Client: The target is the tail terminator, or possibly one domain of it: MKIQELIAWIKQRAPGTYFPFMFPTTGPDACSVVTLQAGGAKDRDTGVSFPAFQVLVRGAVRDFEETEARAYAIFNTIANRKEQRIGADSVVVIYPVGSVPFFIGVDEVQRPVFSMNFNLIIRP

The starting design is a 74-residue minibinder: SAPLREYFQLQESKRNLARVLRRVQEEVRANRGTMSAAELAEAEQMMRWLTERLRDFSAIQVRLLAEEERLRRQ

Modelled complex:
Amino acid sequence: MKIQELIAWIKQRAPGTYFPFMFPTTGPDACSVVTLQAGGAKDRDTGVSFPAFQVLVRGAVRDFEETEARAYAIFNTIANRKEQRIGADSVVVIYPVGSVPFFIGVDEVQRPVFSMNFNLIIRP
Amino acid sequence: SAPLREYFQLQESKRNLARVLRRVQEEVRANRGTMSAAELAEAEQMMRWLTERLRDFSAIQVRLLAEEERLRRQ
């Protein structure tokens, strides 16, 4: 899958402002970032692959409660989904690392940031 | 184990929350005499939220240790 296909899939289920890879220098305070990650090695017997992705959720300056609510809205929509198609990929399951979004801190202007990580199991 | 891995991830998240809480507490202490009532109320709400999240994550960690013990018995 391509990053823009993943963002489109996420956005359809949790509408919002999403950027690939990094927060832009301009744009809304409240937004999210999606990053594709190389996963574990492909299973050589079956061709199944194990990529991963991260979602960072940023909120308005010092708006911890709304940022947390937004992070959980995304997390609960994505976590443990089965039998999804994202781009050309047939996804068996999307499962989270951990049971909750993680608070990773505030940025230089005190905008809160949460992180969530997901693993994918993808058919050959 | 999955429960222990999550336990330590939450420990790191709690360290981040505690760091922010300490900074807010220090800012209130240093600026109390010049803060408006609205600014103080906002800071107090923020400190309550941070404290509640620390407690919530600790409660999840207790459940994770119980789950780890259950898995060891299998």

How does it sit?

Consultant: Every structure and binding effect here is computed rather than measured. On the binder's first helix, E6 hydrogen-bonds to target S99, Q9 and L10 rest against target F102, and S13, N16, L17 and V20 gather around target F103. On the second, M46 meets target R62 and F64, W49 lies among target F64, E65, E68 and F114, R53 forms a salt bridge with target E68, and I60 touches target V100.

Client: Call the running best the parent. What does the first trial, N16->A/W49->F, do?

Consultant: It ranks lower. In the parent, binder N16 hydrogen-bonds to the backbone of target F103, and W49 to target E68. Neither new side chain can do that, but the variant cannot be placed reliably, and this trial cannot apportion the loss.

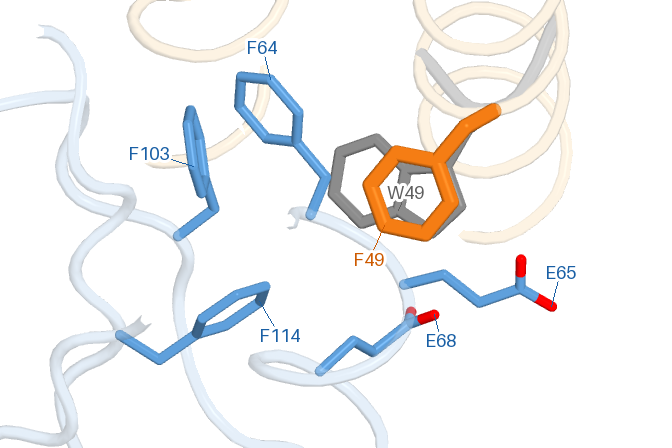
W49->F laid onto the parent's pose, with the old side chain gray, the new one orange and target F64, E65, E68, F103 and F114 blue. Dashes in these pictures mark polar contacts in a single prediction; some don't hold up in repeat predictions, and the text doesn't count them.

Client: And W49->L alone?

Consultant: Computed binding goes down, with no dependable pose. Leucine is hydrophobic, but probably cannot replace the broad indole ring against target F64 and F114, or its hydrogen bond to E68.

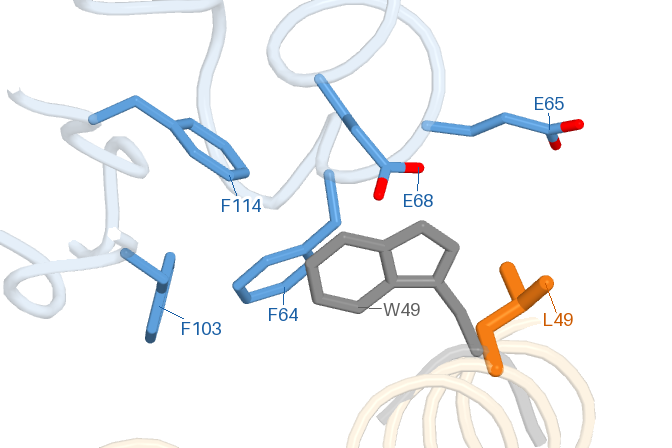
W49->L overlaid on the parent's pose, with target F64, E65, E68, F103 and F114.

Client: What about N16->A alone?

Consultant: That ranks higher and becomes the parent. Alanine gives up the hydrogen bond and the contact with target I104 but still touches F103. Its strong preference for helices may outweigh those losses. This points to W49->F as the first trial's liability.

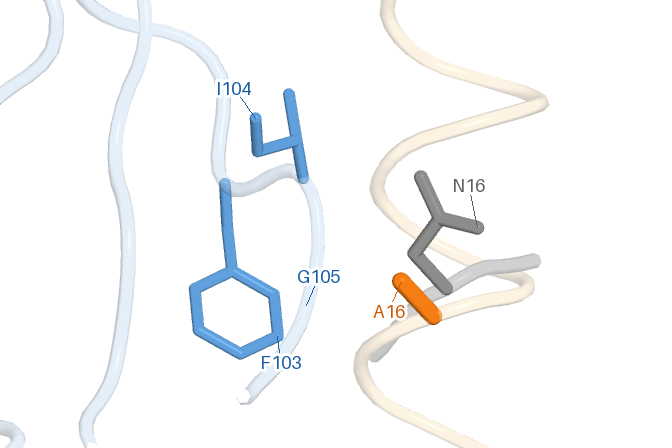
N16->A beside target F103, I104 and G105.

Client: How does E6->K/F57->L fare?

Consultant: It ranks far lower, and its placement is uncertain. Binder E6 hydrogen-bonds to both the backbone and side chain of target S99, whereas binder F57 only grazes target V100 and P101. The charge reversal is the likelier cause, though it is not isolated here.

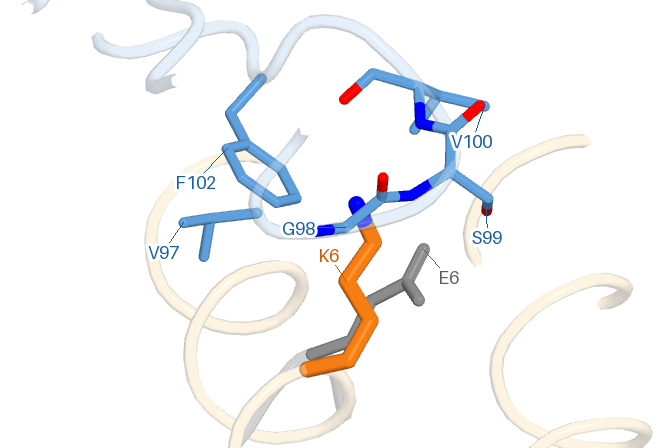
E6->K overlaid on the parent's pose, with target V97, G98, S99, V100 and F102.

Client: And E6->Q?

Consultant: It is predicted to bind far more weakly, with no reliable pose. Glutamine keeps glutamate's length but trades the carboxylate for a neutral amide. The target's S99 loop seems to need a charged hydrogen-bond acceptor.

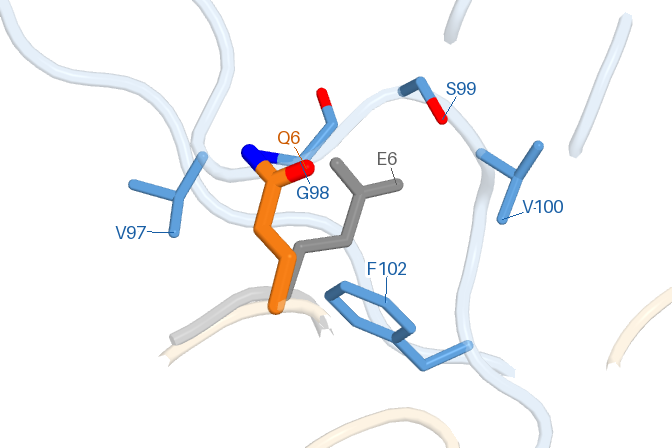
E6->Q on the parent's pose, near target V97, G98, S99, V100 and F102.

Client: What happens with E6->K/F57->I?

Consultant: Computed binding drops sharply, leaving no trustworthy contacts to inspect. Lysine cannot accept hydrogen bonds from target S99, which may mask whatever isoleucine does.

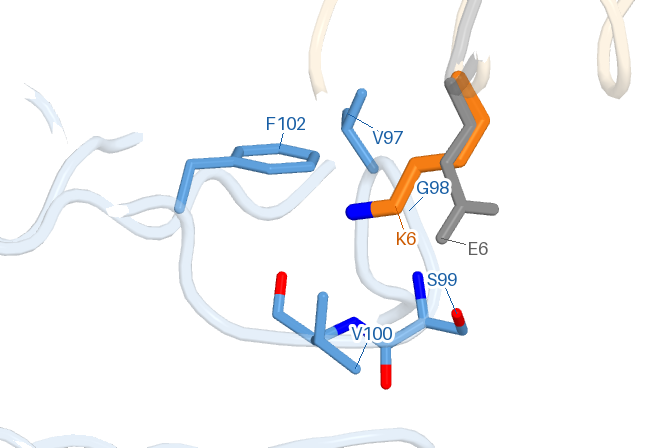
E6->K superimposed on the parent's pose, with target V97, G98, S99, V100 and F102.

Client: And E6->N/R53->H?

Consultant: The pair is computed to be strongly unfavorable, and the pose is unresolved. Asparagine is neutral and may fall short of target S99, while the mostly uncharged histidine is unlikely to keep the salt bridge to target E68. Either could contribute.

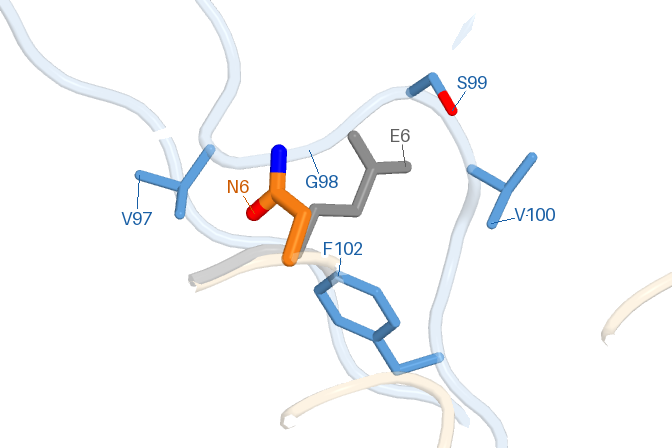
E6->N on the parent's pose, near target V97, G98, S99, V100 and F102.

Client: What does Q9->Y do?

Consultant: It is predicted to bind more tightly and is carried forward. Glutamine touches only target F102, while tyrosine also reaches V97, plausibly covering more hydrophobic surface. Elsewhere, binder A16 gains contact with target I104, and binder F57 settles against target V100.

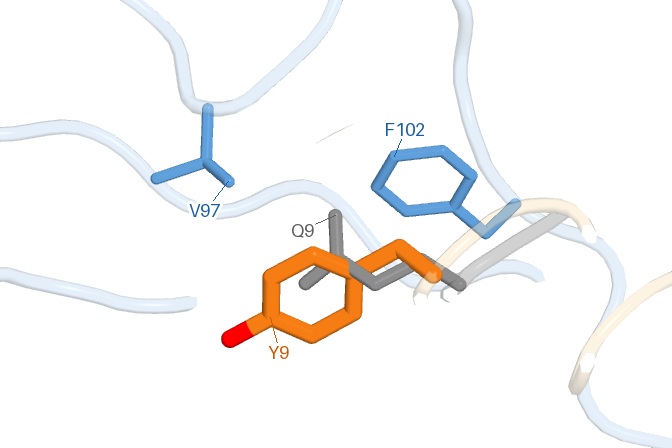
Q9->Y beside target V97 and F102.

Client: And W49->F on this parent?

Consultant: It ranks far lower and cannot be placed with confidence. Phenylalanine is smaller than tryptophan and has no NH to offer target E68, so an aromatic ring alone appears insufficient.

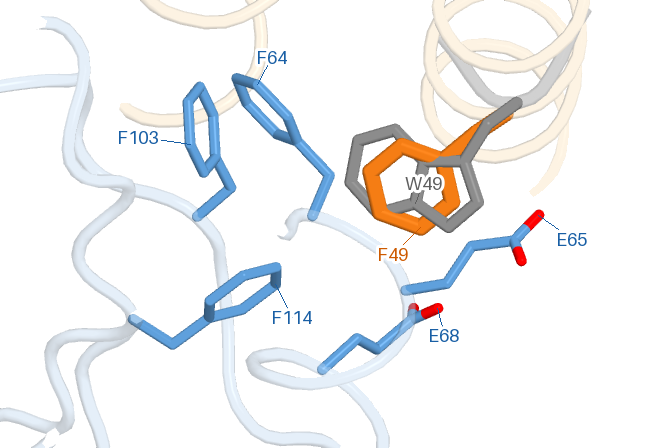
W49->F among target F64, E65, E68, F103 and F114.

Client: How about A43->Y?

Consultant: Computed binding goes up greatly, making this the parent. Alanine has no steady contact with the target, whereas tyrosine hydrogen-bonds to target R62. Its reach and polar tip seem to extend the interface.

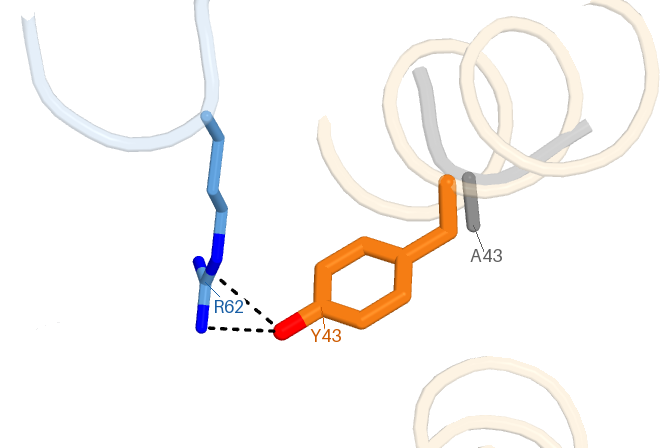
A43->Y beside target R62.

Client: What comes of A16->G/R53->K?

Consultant: The variant is predicted to bind much more weakly, without a settled pose. Glycine removes the methyl group lying against target F103 and I104 and may loosen the helix. Lysine keeps arginine's charge but perhaps not its geometry toward target E68. The two effects cannot be separated.

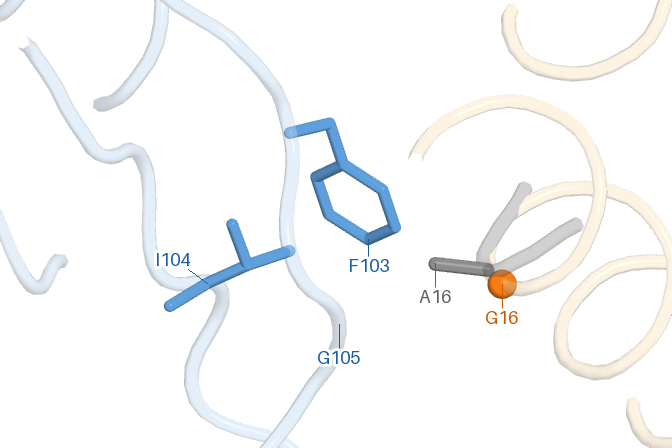
A16->G overlaid on the parent's pose, with target F103, I104 and G105.

Client: And S13->A/W49->F?

Consultant: It ranks far lower, with no credible placement. Alanine lacks the hydroxyl that bonds to the backbone of target F103. However, W49->F is very costly alone, so this says little about the serine.

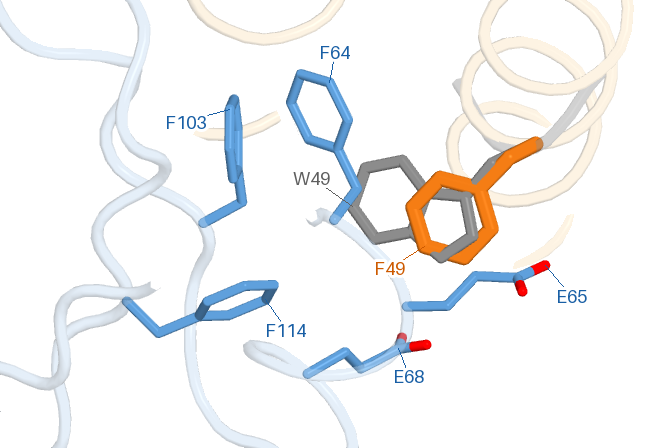
W49->F on the parent's pose, among target F64, E65, E68, F103 and F114.

Client: What about S13->E/M46->N?

Consultant: Computed binding falls steeply, and the new contacts are uncertain. Glutamate may crowd the backbone of target F103 where serine fits, and asparagine may lose methionine's packing against target R62 and F64. Neither can be singled out.

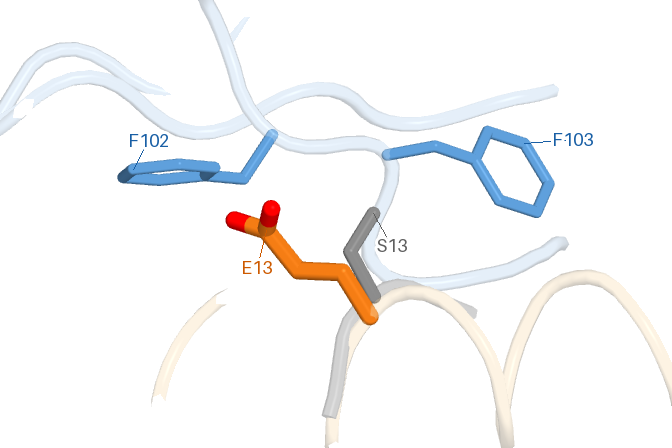
S13->E overlaid on the parent's pose, with target F102 and F103.

Client: And Y9->Q?

Consultant: The reversal ranks lower. Glutamine keeps target F102 but loses V97, supporting the idea that spanning both helps.

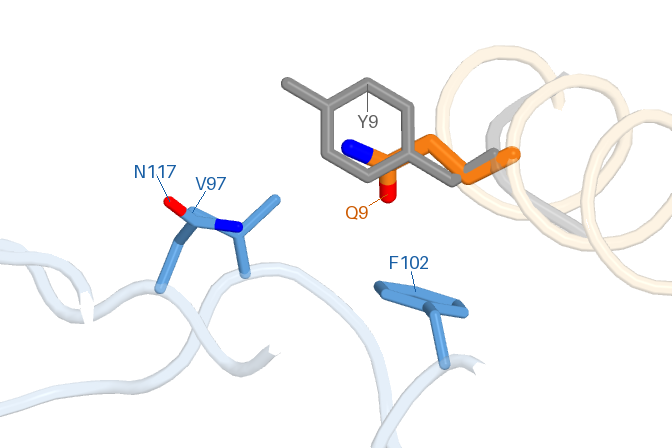
Y9->Q near target V97, F102 and N117.

Client: How does Y43->I compare?

Consultant: It is computed to be strongly unfavorable. Isoleucine makes no lasting target contact, so the hydrogen bond to R62 disappears, and binder F57 also loses its packing against target V100. Hydrophobic bulk apparently cannot stand in for tyrosine here.

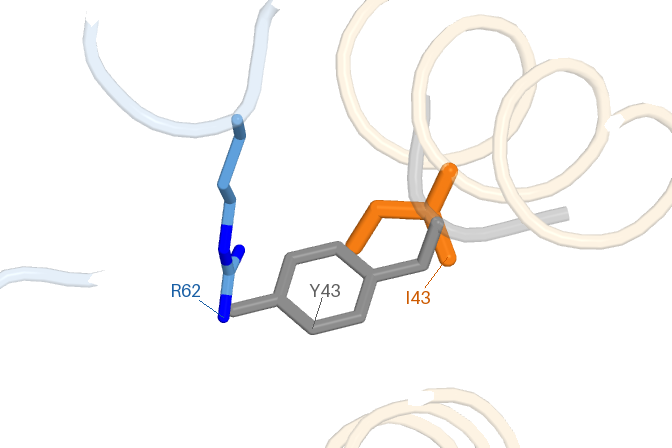
Y43->I beside target R62.

Client: And Y9->M?

Consultant: It ranks about the same, so the parent keeps tyrosine. Methionine also touches target V97 and F102, suggesting that nonpolar reach matters more than the ring or hydroxyl.

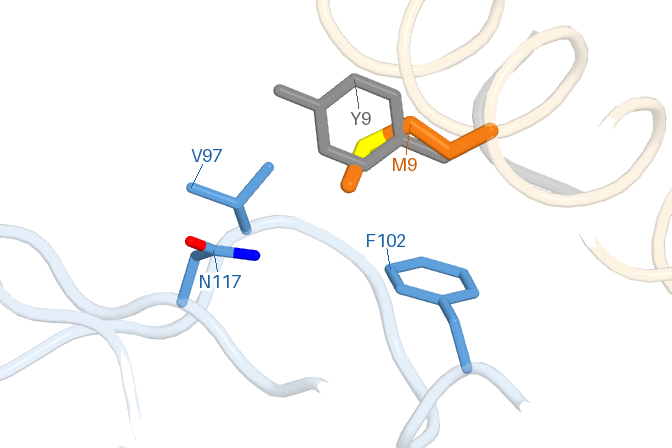
Y9->M near target V97, F102 and N117.

Client: What does R23->Q/Q45->R give?

Consultant: It ranks higher, and both substitutions are kept. Binder position 23 goes from resting against target Q110 to hydrogen-bonding with it, while position 45 trades a hydrogen bond to target E65 for a glancing contact. The new bond could explain the gain, but neither substitution is tested alone.

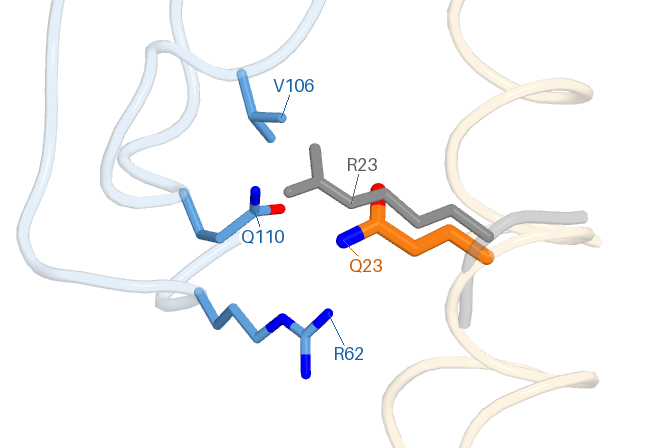
R23->Q near target R62, V106 and Q110.

Client: And E6->K by itself?

Consultant: It is predicted to bind far more weakly, with no reliable pose. Lysine puts a positive donor where glutamate accepts bonds from target S99. That substitution alone could account for the losses in both earlier pairs containing it.

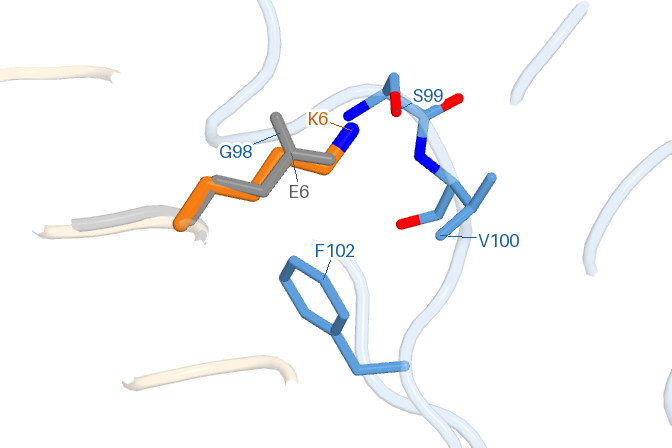
E6->K on the parent's pose, near target G98, S99, V100 and F102.

Client: What about R5->F?

Consultant: Computed binding is essentially unchanged, and the parent stays. Arginine only brushes target V97, and phenylalanine finds no steady contact, so this position seems peripheral.

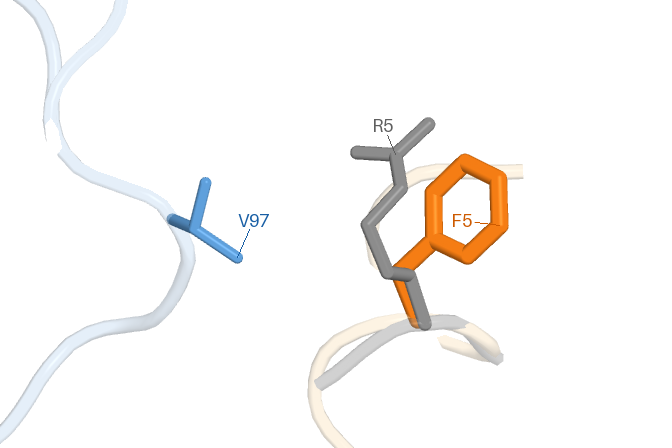
R5->F near target V97.

Client: Which design ranks highest overall?

Consultant: The one carrying Q9->Y/N16->A/R23->Q/A43->Y/Q45->R: SAPLREYFYLQESKRALARVLRQVQEEVRANRGTMSAAELAEYERMMRWLTERLRDFSAIQVRLLAEEERLRRQ

It ranks far above the start, with a confidently predicted interface. In that model, binder E27 forms a salt bridge with target R62. The Y43 hydrogen bond is not among its steady contacts, so that bond may not fully explain tyrosine's benefit.

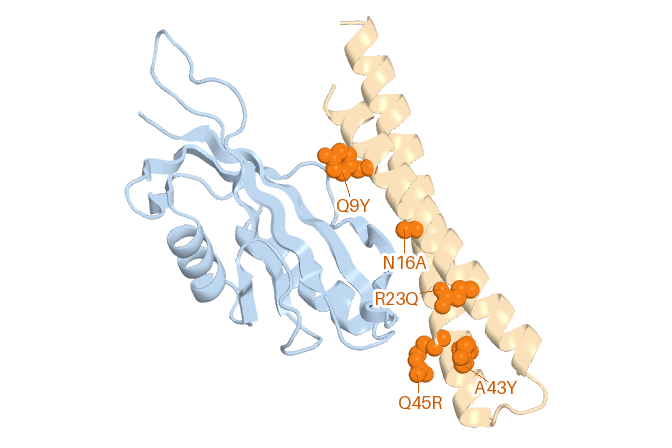
The final complex, with the target pale blue, the binder pale orange and side chains that differ from the start as orange spheres.

Client: So what does this target want from a binder?

Consultant: The predictions favor glutamate at binder position 6 for the target's S99 loop, and tryptophan at 49 to cover target F64 and F114 while bonding to E68. They also favor tyrosine at 43 near target R62, tyrosine or methionine at 9 across target V97 and F102, and alanine over asparagine at 16. Binder Q23 and R45 are supported only as a pair.

Nonpolar binder residues L10, L17, V20, M46, F57 and I60 supply modelled packing, S13 bonds to the target backbone, and R53 pairs with target E68, though no trial isolates any of these. The predictions argue against amides or lysine at 6, leucine or phenylalanine at 49, alanine or isoleucine at 43, and glutamine at 9.